# Fitting a helical minibinder to a bacterial DUF4177 protein

The target is a bacterial DUF4177 domain-containing protein: MVEYKVIETSIVTDETLERILNEGTRQGWLFERIQFAMYEGSKRPGMAFVLFTRELPLAAQDSMAP

The starting design is a minibinder of 81 residues: MTKKERAQVLRNQLRAYAEAMDKEGLKRVLADSQQLLRELQAQMAALGEPNEELQKLANQVLIIIKFAENFIELVEEAEAQ

Predicted complex (target, then binder):
Amino acid sequence: MVEYKVIETSIVTDETLERILNEGTRQGWLFERIQFAMYEGSKRPGMAFVLFTRELPLAAQDSMAP
Amino acid sequence: MTKKERAQVLRNQLRAYAEAMDKEGLKRVLADSQQLLRELQAQMAALGEPNEELQKLANQVLIIIKFAENFIELVEEAEAQ
Repeated sequence: MVEYKVIETSIVTDETLERILNEGTRQGWLFERIQFAMYEGSKRPGMAFVLFTRELPLAAQDSMAP
Repeated sequence: MTKKERAQVLRNQLRAYAEAMDKEGLKRVLADSQQLLRELQAQMAALGEPNEELQKLANQVLIIIKFAENFIELVEEAEAQ
């Protein structure tokens, strides 16, 4: 089973994206991609969408019943 | 020069080349960042277990790569106008 996580940010800096990636990977998420959205006339992205995936082992899900 | 210092240099170069809309500079940053990422991934594989500090640095380099790709595409769109 594959789970998805999308983190949206309107503060598109390397520091913000680094924190998002580091928090996601520490929580066991696999980074997949970043999609940028550019505002017209801007030299900088206005938004970024960070996509993560995670595969949950069937056995681990069953053992986490409590 | 450490891998961390290399990443910082690439980040600074990315910013400067993006502001200047310098496609060739952006392509150099992309190639150098991809090489650094390969080196980091090899280092983590050699360890055989998770390393938080190396993973954080790899994430930083991944971000540089994604920004470089985005800015190259932006410059190419501007040239097509």

The site spans a target helix and the strands beside it. The helix presents acidic Asp14 and Glu18, hydrophobic Leu17 and Leu21, and polar Asn22, Thr25 and Arg26. The strands add Phe31, Ile34 and Phe36, with Val12, Thr13 and Met38 in nearby loops. The binder lays helix 3 across this surface, while Arg11 and Arg15 reach from its helix 1 to the target's Asp14.

All structures here come from modelling, and every effect on binding is predicted from them, not measured. Each trial alters the working design, the best sequence so far, and is compared with it.

## The middle of helix 3

What happens when L62E puts an acid in the middle of the binder's helix 3? Computed binding goes down. Leu62 rests against the target's Phe31, whereas the glutamate variant cannot be placed reliably on the target. A charged group is probably a poor substitute for leucine against an aromatic ring, and Leu62 stays.

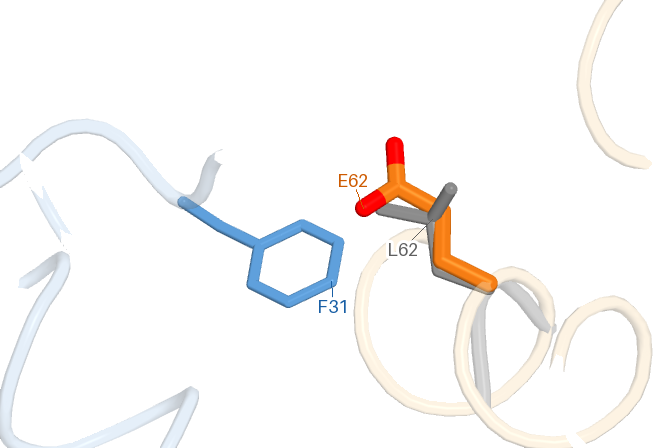
L62E laid onto the earlier design's pose beside target Phe31, with the old side chain in gray, the new one in orange and the target in blue. Each close-up shows one of several predicted models, with close polar atoms joined by dashes; some don't hold up in repeat predictions, and the text doesn't count them.

How does I63V, which trims one carbon from the next binder residue, fare? It comes out far ahead in the prediction and enters the working design. Ile63 touches the target's Asp14, Leu17, Glu18 and Leu21, and valine keeps all but Leu21. The contacts alone don't explain the gain, though a smaller branched side chain may let the helices settle together more comfortably.

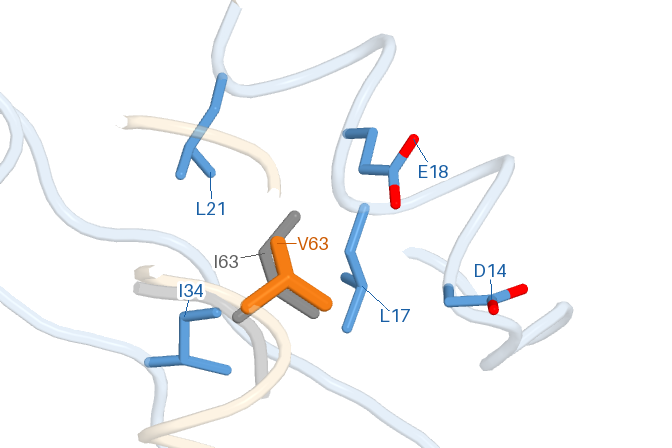
I63V with target Asp14, Leu17, Glu18, Leu21 and Ile34.

What does F67L do, one turn further along the binder? Predicted affinity is about the same. Phe67 spreads over the target's Val12, Thr13, Asp14, Leu17 and Phe36. Leucine lets go of the loop residues but holds the rest, and the binder's Arg15 gains a salt bridge to the target's Glu15. These changes may balance, and Phe67 is retained.

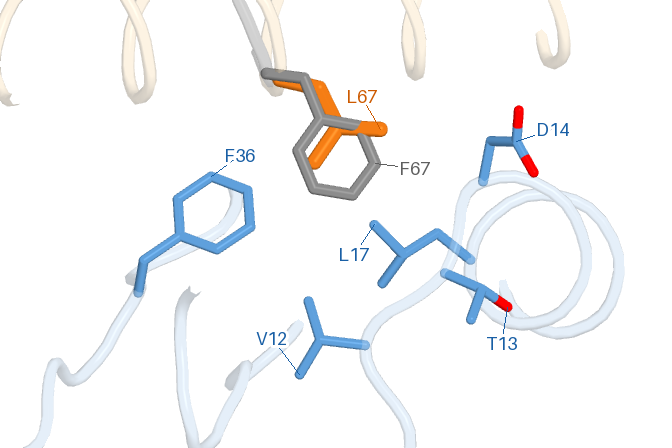
F67L with target Val12, Thr13, Asp14, Leu17 and Phe36.

What if V63G removes the binder's side chain at 63 altogether? It is strongly disfavored by the calculation. Valine lies against the target's Asp14, Leu17 and Glu18, and with glycine no dependable bound arrangement emerges. Glycine probably leaves a gap, and its flexibility also tends to destabilize helices.

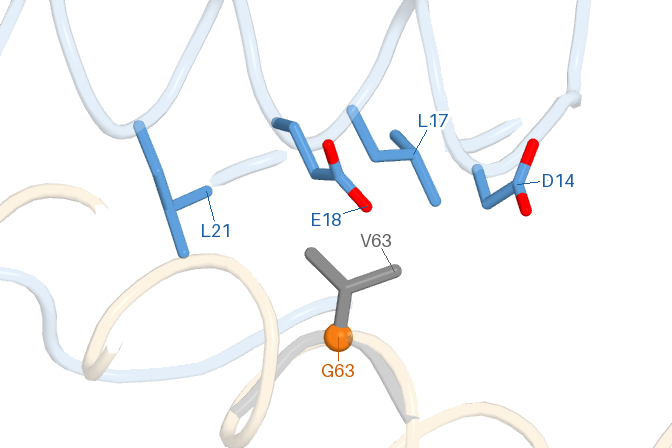
V63G laid onto the earlier design's pose, with target Asp14, Leu17, Glu18 and Leu21.

How does the binder respond to a positive charge from F67R? Computed binding is essentially unchanged, so the substitution is not carried forward. Arginine still lies along the target's Asp14 and Leu17 and forms a salt bridge with Asp14, which may offset losing Val12, Thr13 and Phe36. Elsewhere, the binder's Glu52 loses its salt bridge to the target's Arg26.

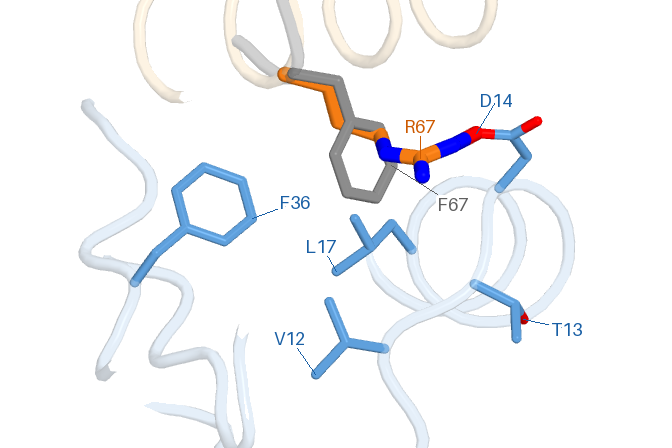
F67R with target Val12, Thr13, Asp14, Leu17 and Phe36.

And V63A, which leaves a methyl group at binder position 63? Predicted affinity is much lower. Valine's fit against the target's Asp14, Leu17 and Glu18 gives way to an uncertain placement. Since alanine suits helices well, lost packing is the likelier explanation for both this result and the glycine one.

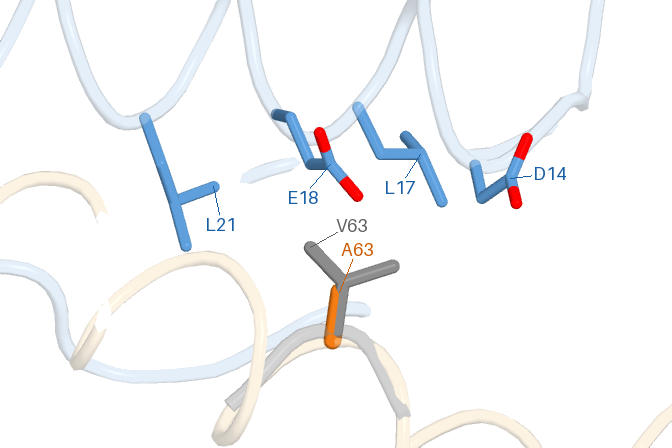
V63A laid onto the earlier design's pose, with target Asp14, Leu17, Glu18 and Leu21.

## Polar side chains facing the target's helix

What comes of N59T, an exchange of small polar residues on the binder's helix 3? It underperforms badly in silico. Asn59 sits against the target's Leu21 and hydrogen-bonds to Asn22 and Thr25, while the threonine variant has no trustworthy docked structure. Threonine's hydroxyl probably cannot reproduce the reach and geometry of the amide.

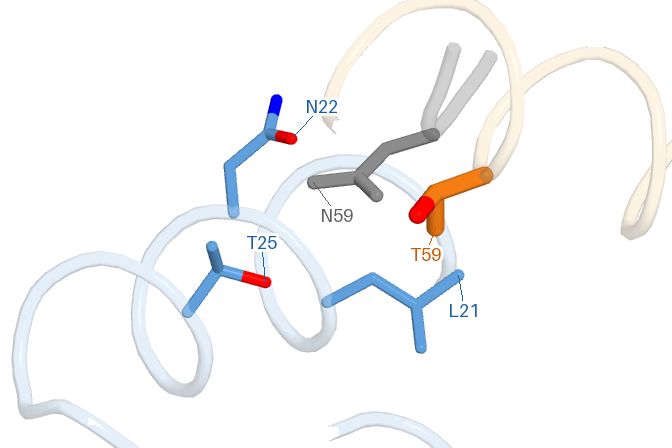
N59T with target Leu21, Asn22 and Thr25.

What about Q60V, which makes the neighboring binder residue hydrophobic? It finishes level in the prediction, and Gln60 stays. Glutamine and valine both lean on the target's Glu18, suggesting that this simple contact depends little on which of the two neutral side chains supplies it.

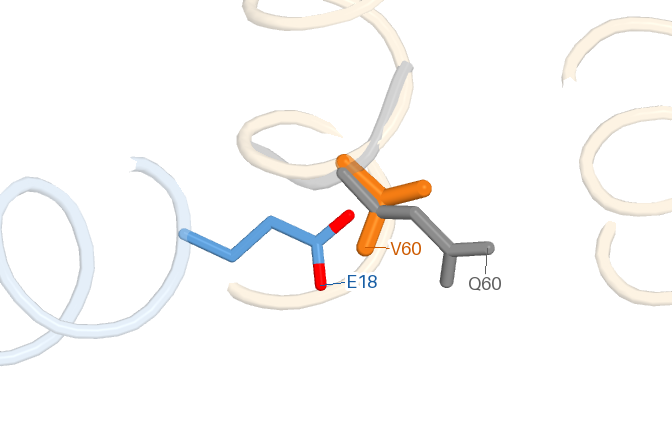
Q60V with target Glu18.

What is the effect of K56M, a turn earlier on the binder's helix? Computed binding holds about steady. Lys56 touches the target's Asn22 but also sits near the positive charge of Arg26. Methionine keeps the Asn22 contact without that repulsion. The relief appears to count for little, and Lys56 remains.

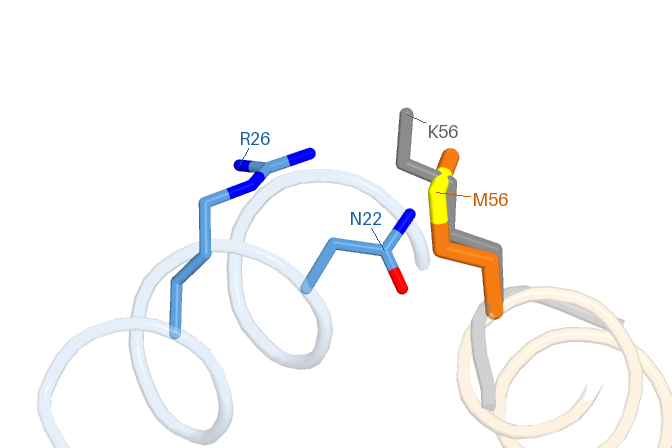
K56M with target Asn22 and Arg26.

## Around the target's Asp14 and Phe36

How does N70W, a large aromatic substitution further along the binder's helix 3, turn out? It comes out behind in the prediction. Asn70 contacts the target's Phe36, and tryptophan extends to Met38 and Pro45 as well. However, the binder's Leu74 loses its own contact with Met38, and distant Lys56 moves away from the target's Arg26. The bulky ring may be shifting the whole helix.

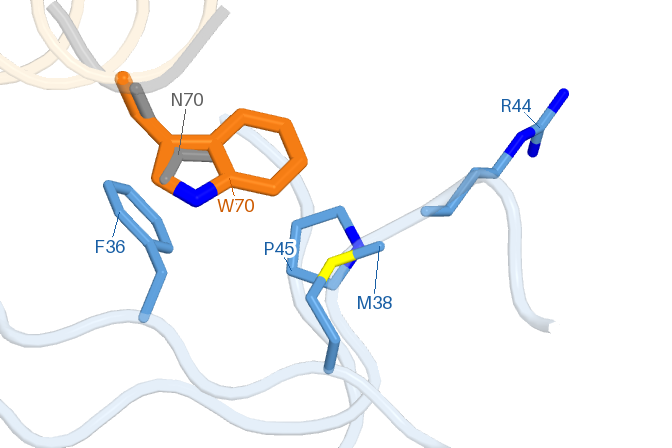
N70W with target Phe36, Met38, Arg44 and Pro45.

What follows when R15F trades a charge for a ring on the binder's helix 1? Predicted affinity is higher, and Phe15 joins the working design. Arg15 forms a salt bridge with the target's Asp14, whereas phenylalanine packs against that residue. The binder's Arg11 also pairs with Asp14, so another charge may be worth less here than added surface contact.

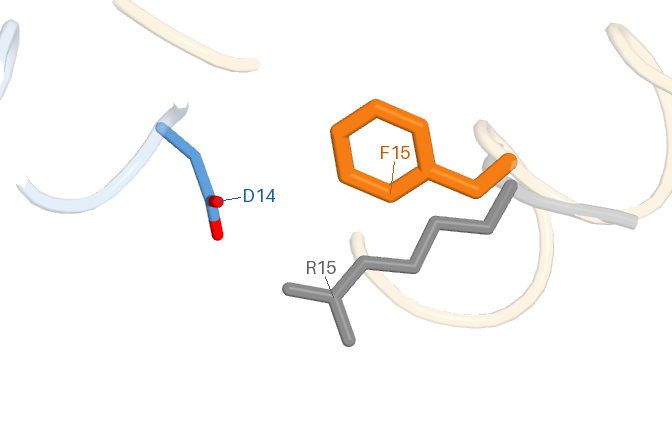
R15F with target Asp14.

Where does K56A+F67L, which shrinks two side chains on the binder's helix 3, land? The pair is disfavored by the calculation. Ala56 only grazes the target's Asn22, where lysine makes fuller contact, and Leu67 again gives up the target's Val12 and Thr13. F67L alone is neutral, which casts suspicion on alanine, but that comparison predates Phe15 and the two losses may simply add up.

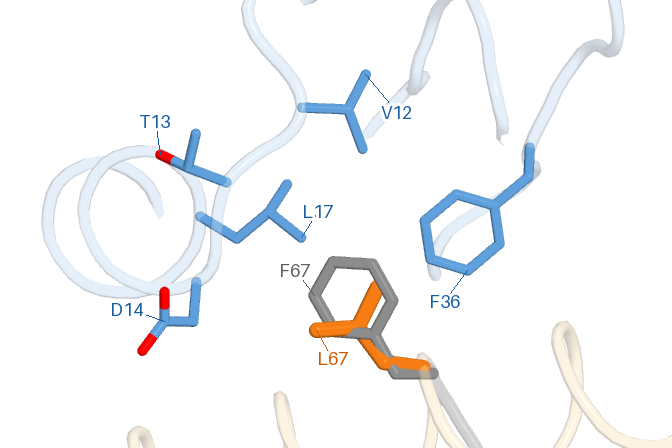
The F67L substitution with target Val12, Thr13, Asp14, Leu17 and Phe36.

## Along the face of helix 3

What does Q55N do by shortening a binder amide at the edge of the interface? Computed binding goes down. Gln55 hardly reaches the target's Thr25, while asparagine makes a hydrogen bond to it, so the contacts don't explain the result. Asparagine's weaker preference for helices is one possible cost.

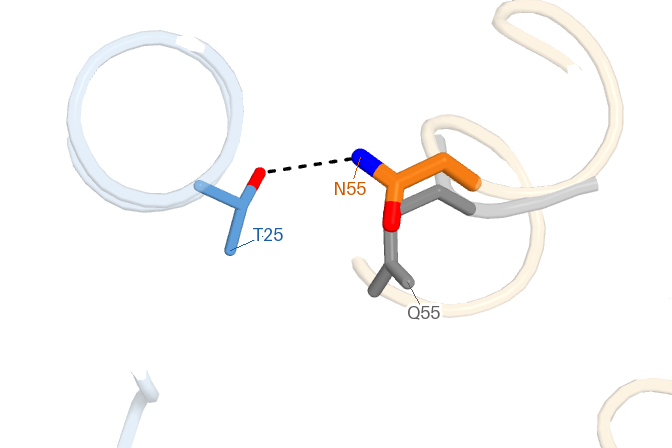
Q55N with target Thr25.

How does F67I, with a side chain that branches next to the binder's backbone, compare? It falls far behind in the prediction. Isoleucine keeps the target's Asp14 and Leu17 but loses Val12, Thr13 and Phe36. Leucine at this position retains Phe36, and arginine gains a salt bridge in its place. Isoleucine does neither, which may explain the difference, although it is tested with Phe15 present.

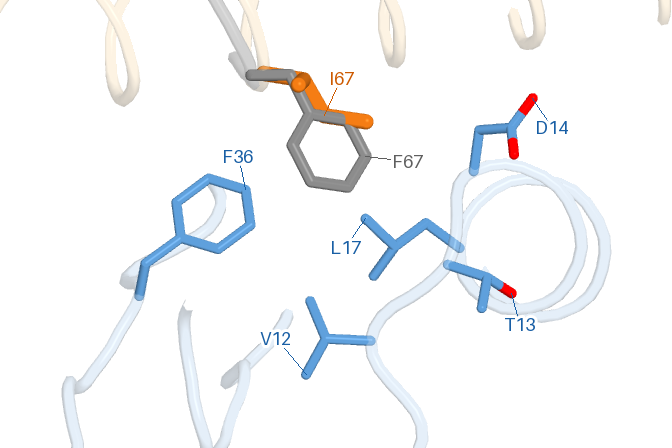
F67I with target Val12, Thr13, Asp14, Leu17 and Phe36.

What if N70D turns the binder's amide at 70 into an acid? Predicted affinity is much lower. Both side chains touch the target's Phe36, so no lost contact accounts for the drop. A likely cause is the cost of stripping water from a negative charge beside a hydrophobic ring.

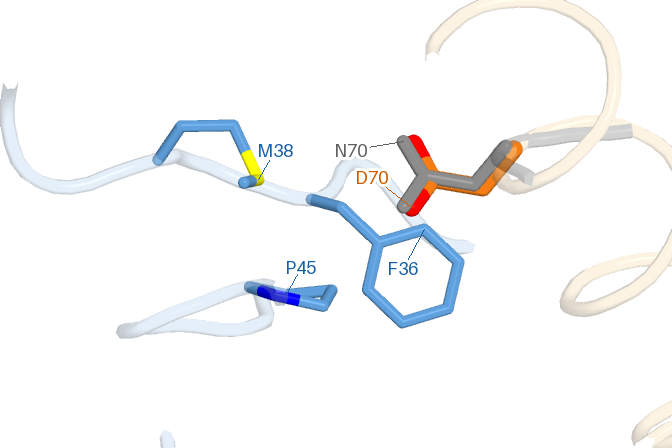
N70D with target Phe36, Met38 and Pro45.

What results from Q60K+K66S, which adds one lysine to the binder's helix 3 and removes another? The pair outperforms the working design in silico, and both substitutions are kept. Lys60 preserves glutamine's contact with the target's Glu18 and adds a salt bridge to it. Lys66 lies on the target's Phe31 and Ile34, whereas Ser66 meets Ile34 and Phe36. The binder's Val63 also gains contact with the target's Leu21, and its Arg11 now packs against Asp14. Charge pairing and a closer fit may both contribute, but neither substitution is tested alone.

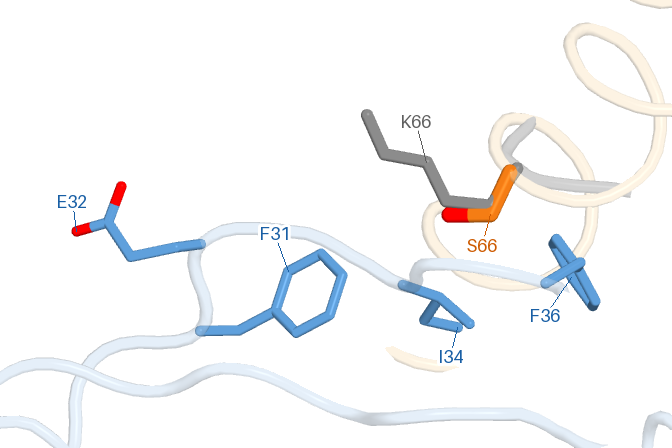
K66S with target Phe31, Glu32, Ile34 and Phe36.

## The whole interface

The best design overall carries R15F+Q60K+I63V+K66S. Its predicted affinity is much higher than that of the start, and its interface is modelled with confidence.

Its sequence is: MTKKERAQVLRNQLFAYAEAMDKEGLKRVLADSQQLLRELQAQMAALGEPNEELQKLANKVLVIISFAENFIELVEEAEAQ

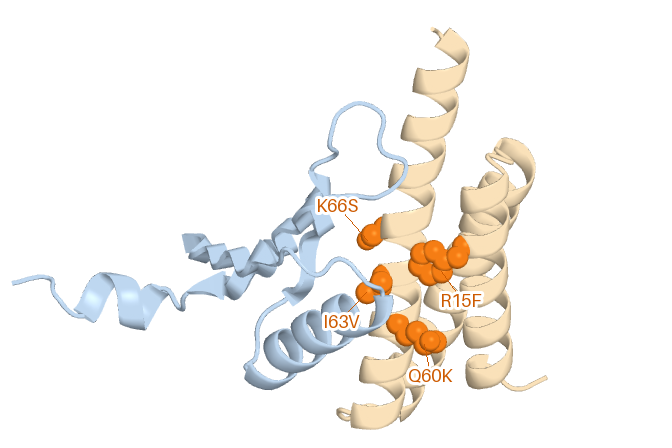
The final complex, with the target in pale blue, the binder in pale orange and the side chains that differ from the start as orange spheres.

The predictions favor a binder helix with a carefully sized hydrophobic center. Position 63 does best with valine against the target's helix, where isoleucine appears too large and alanine and glycine too small. Leucine at 62 covers the target's Phe31. Phenylalanine at 67 stretches from the target's Val12 to Phe36, and leucine or arginine does about as well as a single substitution.

Around that center, the calculation prefers asparagine at binder position 59, for hydrogen bonds to the target's Asn22 and Thr25, and at 70, as a compact neutral neighbor for Phe36. The target's Asp14 is well served by the binder's Arg11 and Phe15, and its Glu18 by a lysine at 60, introduced together with serine at 66.

The predictions argue against acids facing the target's aromatic rings from binder positions 62 and 70, tryptophan at 70, isoleucine at 67, threonine at 59, asparagine at 55, and shrinking 56 and 67 together. On this surface, they favor side chains of matching size and charge over those that merely touch more of the target.